Substitutions in a minibinder against an Alteromonadales DNA damage-inducible protein

The surface this binder covers consists of an exposed beta strand, the loop at its N-terminal tip, and a neighbouring helix rich in charged side chains. It belongs to the product of a DNA damage-inducible gene in the SOS regulon of Alteromonadales, and the sequence used may be a single domain of that protein.

Target sequence: MAVIIKYVVERNGVEKMTFSSKKEADNYDKMLDVADQLTLMIKHAEPKMNEQQAENLGFYLSSQRNALQQVLKGQEFDASMIEDEE

Starting minibinder, 74 residues: KIKLLIEFKMQGKSYLQEVELDLDDDDDDDEYDYRIEEITQPGPGELDPNTVVIVIKLRNKRGRVMKVEIYIKA

The predicted pose of the binder on its target:
């Protein structure tokens, strides 16, 4: 018998992403939690922003945590800091 | 890690499959550790009658859900 295992990250009954590694699923799950908090911060600063836009920005910033951390430490932003993987 | 012995039925015959799962997060925070909440066997997929899918619903202390989909092909 062949056995294949998939790990599915879910939010509010909606499947968000599927991984073949639990570590990747856990990392994605934590990234979504941070994205939610960043979305709340963005909406606080700009209450009239479109909800989807705020969510997209929160997700983006969370997915680019390494670049964000460098900027917060005082590094000048450069597009080369942006990573294609999460 | 835990070992599961999954008993399932396929085409009227019973089978037993051992599966090993890691339910602990790599993080040292136990709030991210998952517990098994529910185990279900959806019907044999429309695509392949020789494939059994077992779905294990996991929940951590933060209330987050992860589904483990186990595909067993004879």
């Amino acid at each position: 018998m062949a056995v294949i295992i998939k790990y599915v990250v879910e939010r509010n009954g909606v499947e968000k992403m599927t991984f073949s590694s639990k570590k990747e699923a856990d990392n994605y799950d934590k990234m979504l939690d941070v994205a939610d908090q960043l979305t709340l911060m963005i909406k606080h600063a700009e209450p009239k922003m479109n909800e989807q836009q705020a969510e997209n920005l929160g997700f983006y910033l969370s997915s680019q945590r390494n670049a964000l951390q460098q900027v917060l430490k005082g590094q000048e932003f450069d597009a080369s800091m942006i990573e294609d993987e999460e | 890690k835990i070992k599961l012995l999954i008993e399932f039925k396929m085409q009227g015959k019973s089978y037993l499959q051992e599966v090993e799962l890691d339910l602990d997060d790599d993080d040292d925070d136990d709030e991210y550790d998952y517990r098994i909440e529910e185990i279900t066997q959806p019907g044999p997929g429309e695509l392949d009658p020789n494939t059994v899918v077992i779905v294990i619903k996991l929940r951590n202390k933060r209330g987050r859900v992860m589904k483990v989909e186990i595909y067993i092909k004879a």

The binder's fifth strand pairs with the target strand, with binder residues 65, 67, 69, 71 and 73 making backbone hydrogen bonds to target Glu10, Val8, Lys6, Ile4 and Ala2, respectively. Binder Phe8, Tyr15 and Ile72 gather around target Met1, while binder loops reach Lys22, Asp26, Asp29, Lys30 and Asp33 on the target helix.

All structures and binding effects here are model predictions, and experiments might show otherwise. Each mutant is made from the working design, meaning the best design so far, and is compared with it.

Asp26→Ser/Ile72→Phe is flagged as a predicted affinity gain. On the binder's pairing strand, Ile72 lies against target Met1, and the larger Phe also reaches target Val3. Binder Met10 and Ile70 pick up contacts with target Met1 and Ile5, respectively, while binder Gln17 leaves Val3. In the binder loop, Asp26 only grazes target Lys23 and Asp26, and Ser has no lasting contact. Fuller hydrophobic packing is a plausible cause, as is removing an acid near a target acid, but the two cannot be separated. Both substitutions enter the working design.

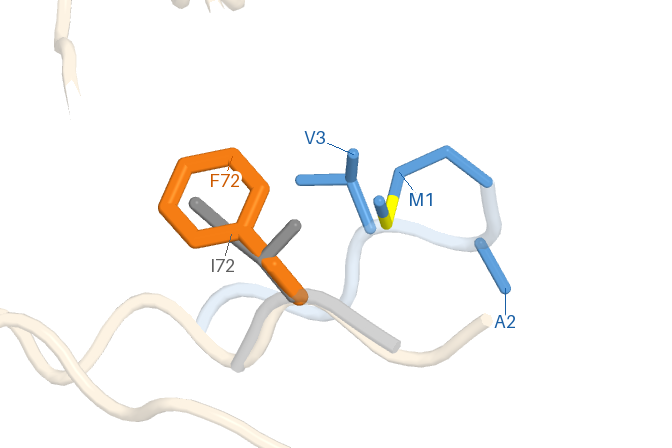
Binder Ile72→Phe, with the old side chain in gray, the new one in orange, and target Met1, Ala2 and Val3 in blue. Throughout, dashed lines are the polar contacts of just the one model drawn; the text counts only contacts that most of the models share.

The thing to know about Met10→Gln/Asp27→Ser is that it is predicted to weaken the interaction. Met10, on the binder's first strand, rests against target Met1, whereas the polar Gln finds no stable partner. Binder loop residue Asp27 forms a salt bridge with target Lys30, which Ser merely brushes. Either loss could be responsible, and neither substitution is kept.

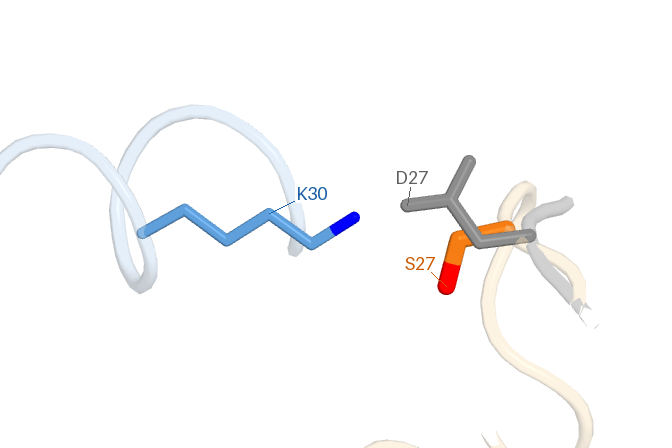
Binder Asp27→Ser beside target Lys30.

Computed against the working design, Arg64→Asn comes out positive for binding. Arg64, on the binder's pairing strand, forms a salt bridge with target Asp33 but also presses its positive charge against target Arg11. Asn still touches Arg11 and hydrogen bonds to Asp33, and binder Asp22 gains contact with target Lys22. Relief from repulsion probably outweighs the lost salt bridge. Asn64 is carried forward.

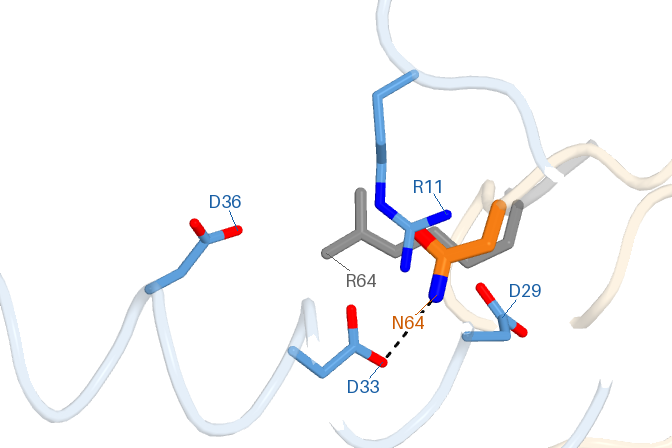
Binder Arg64→Asn among target Arg11, Asp29, Asp33 and Asp36.

As far as predicted binding goes, Phe8→Leu/Phe72→Leu is detrimental. Leu8, on the binder's first strand, still meets target Met1, but binder Leu72 loses Met1 and holds only target Val3. Binder Ile70 also leaves target Ile5. New contacts form, including hydrogen bonds from binder Tyr32 to target Asp33 and from binder Asn64 to target Asp29, without rescuing the mutant. The smaller side chains may fill the space around Met1 less well, though neither can be blamed alone. Both phenylalanines stay.

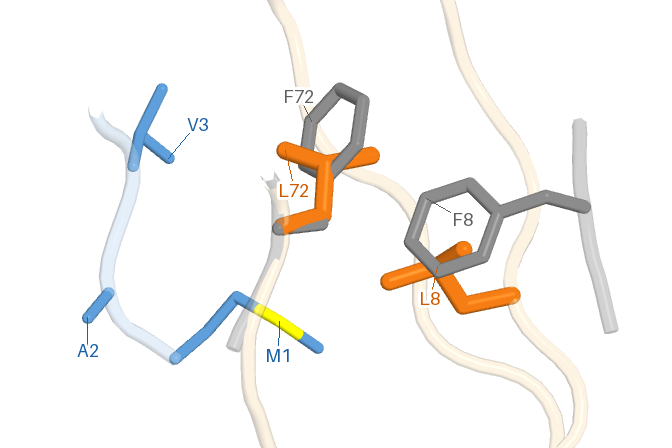
Binder Phe8→Leu/Phe72→Leu around target Met1, Ala2 and Val3.

Glu69→Lys registers as a predicted no-op for affinity. Either residue on the binder's pairing strand keeps the backbone bond to target Lys6 and the contact with target Val8. Lys turns a like-charge approach to target Glu15 into a salt bridge, but the apparent improvement earns nothing, perhaps because water screens these charges. Glu69 remains.

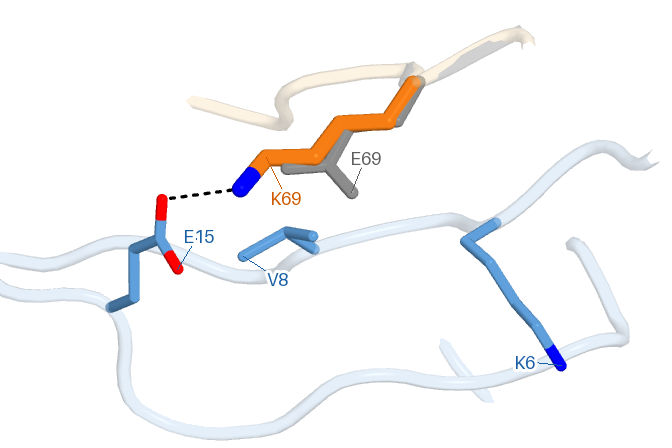
Binder Glu69→Lys with target Lys6, Val8 and Glu15.

Lys67→Gly is expected to weaken the interaction with the target severely. Lys67, in the middle of the binder's pairing strand, bonds to the backbone of target Val8 and lies along target Glu10, forming a salt bridge with it. The Gly mutant cannot be placed on the target with confidence, so its contacts are unknown. Glycine is flexible and a poor strand former, and it may undermine the pairing itself. The mutant is dropped.

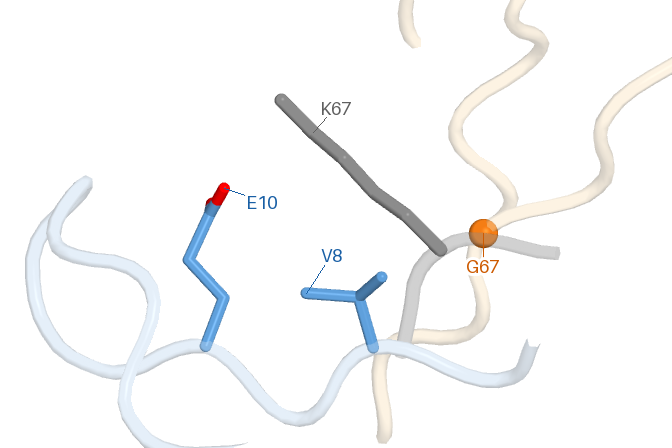
Binder Lys67→Gly, laid onto the earlier design's pose, near target Val8 and Glu10.

Set against the working design, Tyr15→Trp computes as negative for binding. Tyr15, on the binder's second strand, leans on target Met1, while Trp makes no consistent contact. Binder Met10 and Gln17 lose Met1 too, with Gln17 shifting to target Val3. The bulkier ring may not fit this cluster, and new hydrogen bonds from binder Tyr32 and Asn64 to the target helix do not compensate. Tyr15 is retained.

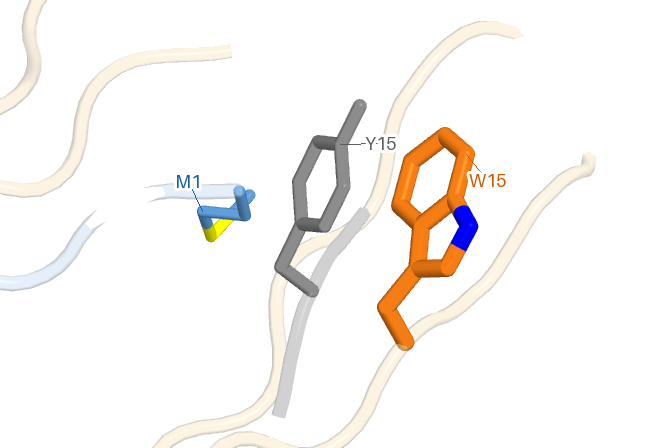
Binder Tyr15→Trp near target Met1.

For binding the target, Glu69→Tyr is predicted to be neutral. The backbone bond to target Lys6 and the packing against target Val8 persist, and a hydrogen bond replaces the like-charge approach to target Glu15. Acidic, basic and aromatic residues all fare alike here, suggesting that the shared contacts matter more than charge. The working design is unchanged.

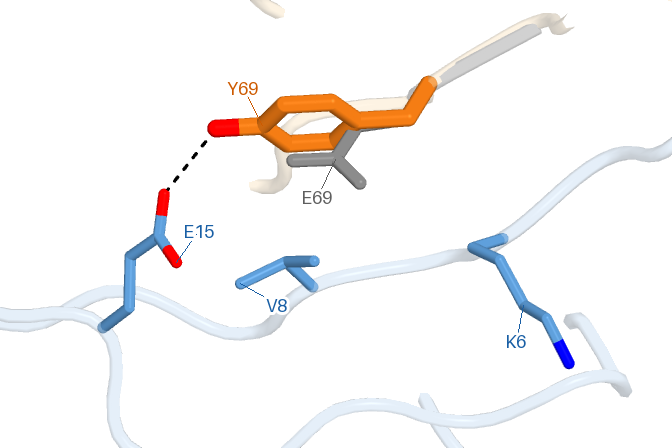
Binder Glu69→Tyr with target Lys6, Val8 and Glu15.

The prediction for Lys67→Met is little or no change in affinity. Met keeps the backbone bond to target Val8 but gives up the packing and salt bridge with target Glu10, and binder Glu69 no longer sits close to target Glu15. That bridge therefore looks dispensable, which supports reading the glycine result as a backbone problem. Met is not adopted.

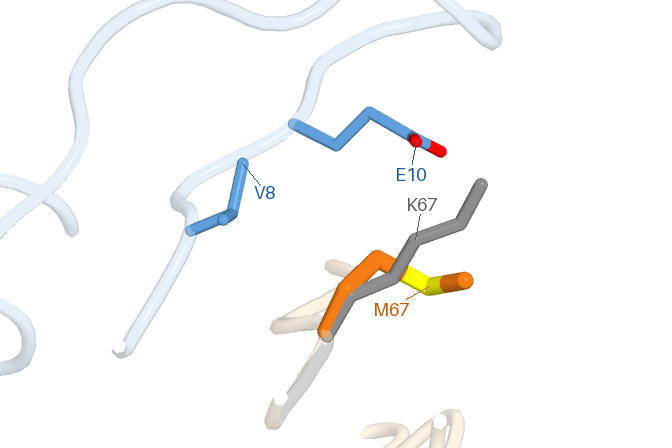
Binder Lys67→Met beside target Val8 and Glu10.

The thing to know about Phe8→Tyr is that it leaves the modelled interaction about as strong as before. With the added hydroxyl, binder residue 8 only skims target Met1, and binder Met10 and Tyr15 lose their hold on it. Binder Tyr32 and Asn64 gain hydrogen bonds to target Asp33 and Asp29. A similar exchange accompanies the predicted loss with Trp15, so contacts alone do not explain this result. Phe8 stays.

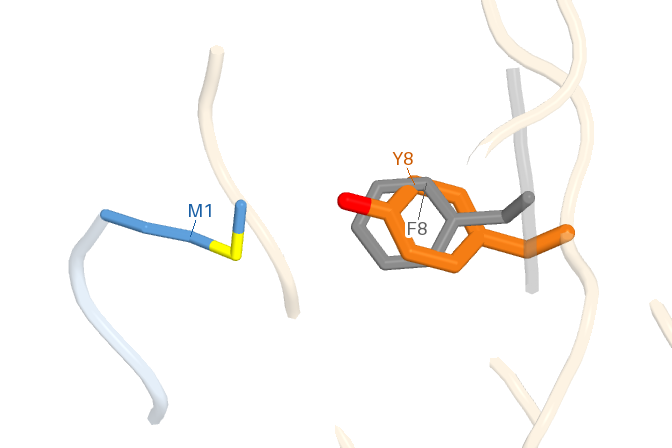
Binder Phe8→Tyr next to target Met1.

Computed against the working design, Arg62→Val is flat for binding. Binder loop residue Arg62 forms a salt bridge with target Asp33, which Val hardly reaches. Elsewhere, binder Ser26 settles against target Lys23 and hydrogen bonds to target Asp26, while binder Gln17 leaves target Met1. The bridge may be worth little, or the new loop contacts may offset its loss. Arg62 is kept.

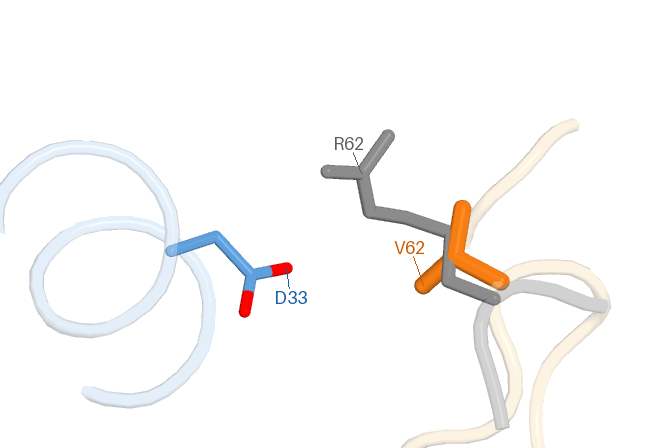
Binder Arg62→Val near target Asp33.

As far as modelled binding goes, Asn64→Glu is detrimental. Glu gains a salt bridge with target Arg11, but it loses the hydrogen bond to target Asp33 and brings negative charge close to both Asp33 and target Asp29. Binder Met66 and Lys67 also lose some packing, although binder Ser26 and Tyr32 gain hydrogen bonds. With Arg and Glu both inferior to Asn, the likely lesson is that either charge meets repulsion in this mixed patch. Asn64 remains.

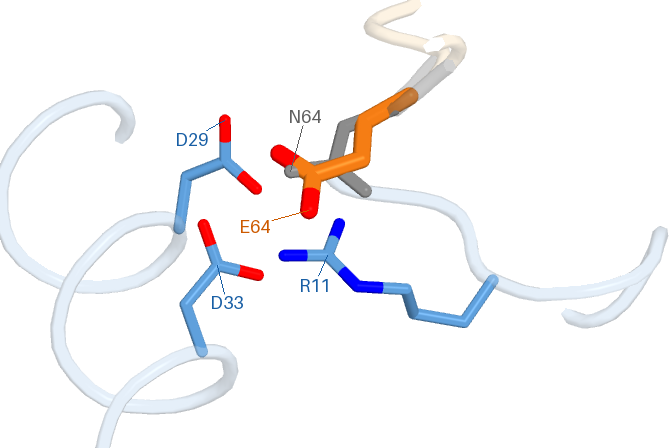
Binder Asn64→Glu among target Arg11, Asp29 and Asp33.

Phe72→Lys is flagged as a predicted affinity loss. Where the ring covers target Met1 and Val3, Lys makes only glancing contact with target Ala2. Binder Met10 and Tyr15 come away from Met1 and binder Ile70 from target Ile5, though binder Gln17 gains Val3. This single substitution suggests that Phe72 organizes a hydrophobic cluster that a flexible, charged side chain cannot support. The working design keeps Phe72.

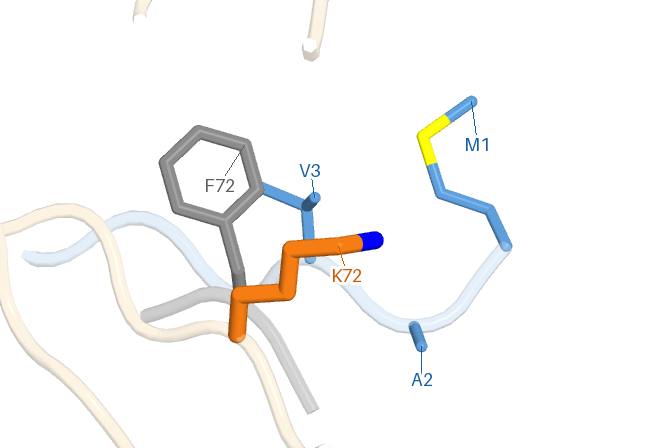
Binder Phe72→Lys with target Met1, Ala2 and Val3.

Tyr15→Thr/Met66→Phe weakens the predicted interaction with the target. The short Thr scarcely reaches target Met1, against which Tyr rests. On the binder's pairing strand, Met66 fits among target Tyr7, Ala25 and Asp26, whereas the rigid Phe keeps Ala25 and shifts to target Val9 and Asp29. Binder Asp22 and Asp24 lose target Lys22, while binder Leu21 and Arg62 gain target Ile5 and Lys30. Either substitution could account for the decline, and both are discarded.

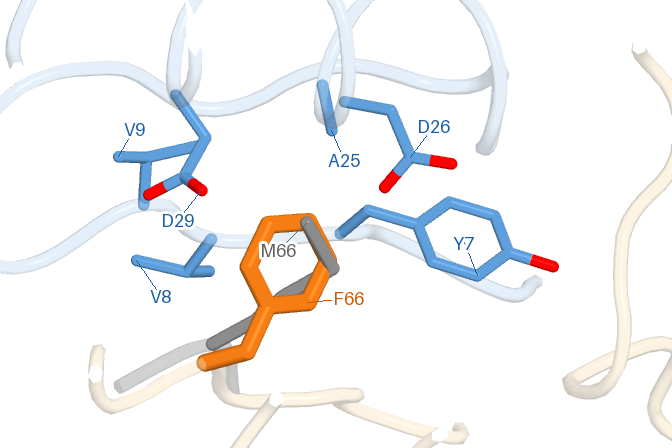
Binder Met66→Phe among target Tyr7, Val9, Ala25, Asp26 and Asp29.

Compared with the working design, Asp25→Lys computes as flat for binding. Binder loop residue Asp25 forms a salt bridge with target Lys30 while lying against the like-charged target Asp26. Lys still touches that aspartate and bridges to target Asp29 instead. The helix offers partners for either charge, which may explain the even trade. Asp25 stays.

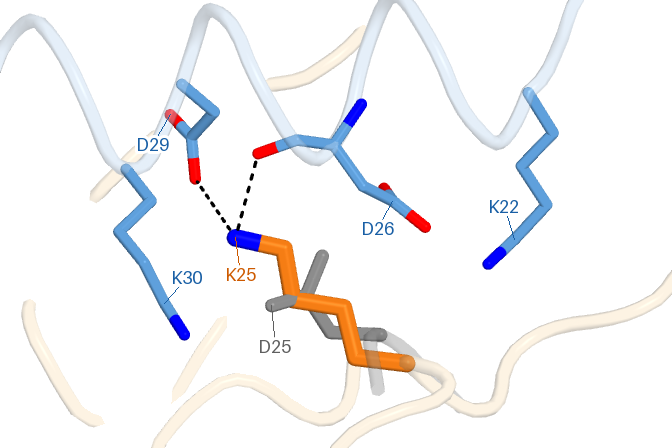
Binder Asp25→Lys facing target Lys22, Asp26, Asp29 and Lys30.

For binding the target, Lys67→Leu is predicted to be beneficial. Leu gives up the contacts with target Glu10, preserves the backbone bond to target Val8, and adds side-chain packing against that valine. Met lacks this packing and brings no gain, so the hydrophobic contact is the likely cause. Binder Tyr32 and Asn64 also hydrogen bond to target Asp33 and Asp29, but those bonds appear in poorer mutants too. Leu67 joins the working design.

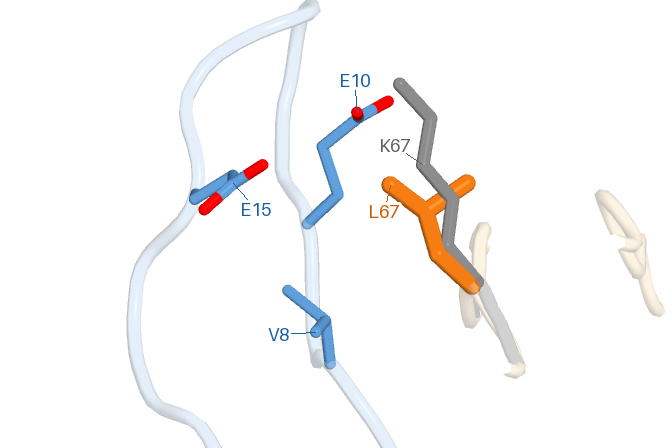
Binder Lys67→Leu with target Val8, Glu10 and Glu15.

Tyr71→Ile registers as a predicted no-op for affinity. This position on the binder's pairing strand keeps its backbone bond to target Ile4, while its side chain moves from target Lys6 onto Ile4. Binder Met66 loses target Asp26 and binder Ile70 loses target Ile5, possibly cancelling any benefit of the new hydrophobic contact. Tyr71 is retained.

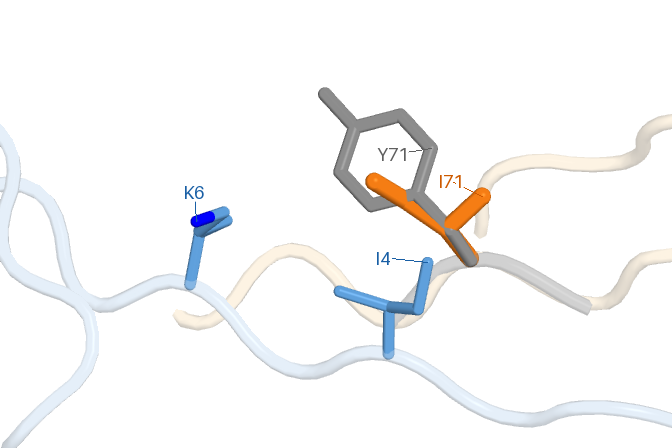
Binder Tyr71→Ile beside target Ile4 and Lys6.

The best design overall carries Asp26→Ser/Arg64→Asn/Lys67→Leu/Ile72→Phe. It is predicted to bind far better than the starting design, and its interface is modelled with confidence.

Final sequence: KIKLLIEFKMQGKSYLQEVELDLDDSDDDDEYDYRIEEITQPGPGELDPNTVVIVIKLRNKRGNVMLVEIYFKA

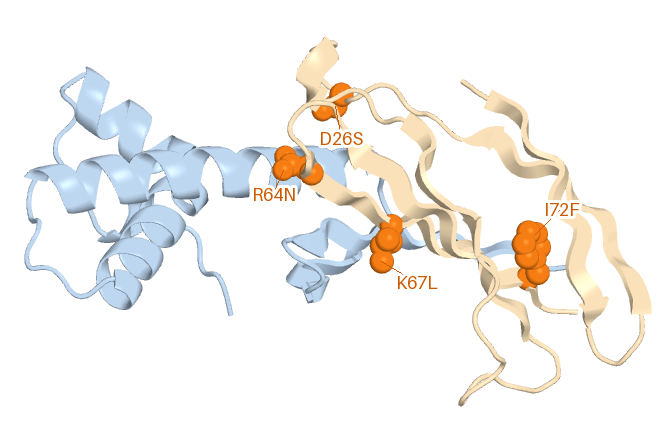
The final complex, with the target in pale blue, the binder in pale orange, and side chains that differ from the start as orange spheres.

Against this target, the predictions favor an intact binder strand from residue 65 to 73, paired backbone to backbone with the target and reinforced by hydrophobic side chains. Of the residues tried, Leu does best at binder position 67, against target Val8, and Phe at position 72, over target Met1 and Val3. The predictions also favor keeping binder Tyr15 beside Met1. Binder Phe8 and Met10 in that cluster, Met66 against target Tyr7 and the helix, and Asp27 opposite target Lys30 are sensible to preserve, although the evidence comes from double mutants and position 8 tolerates Tyr. Binder position 64, between target Arg11 and the helix aspartates, prefers a neutral hydrogen-bonding residue such as Asn.

The binder choices to avoid are glycine at 67, either charge at 64, Lys at 72 and Trp at 15. The substitutions tried at binder positions 25, 62, 69 and 71 make little predicted difference. Overall, the predictions favor well-fitted hydrophobic packing and a neutral residue in the mixed-charge patch over additional salt bridges.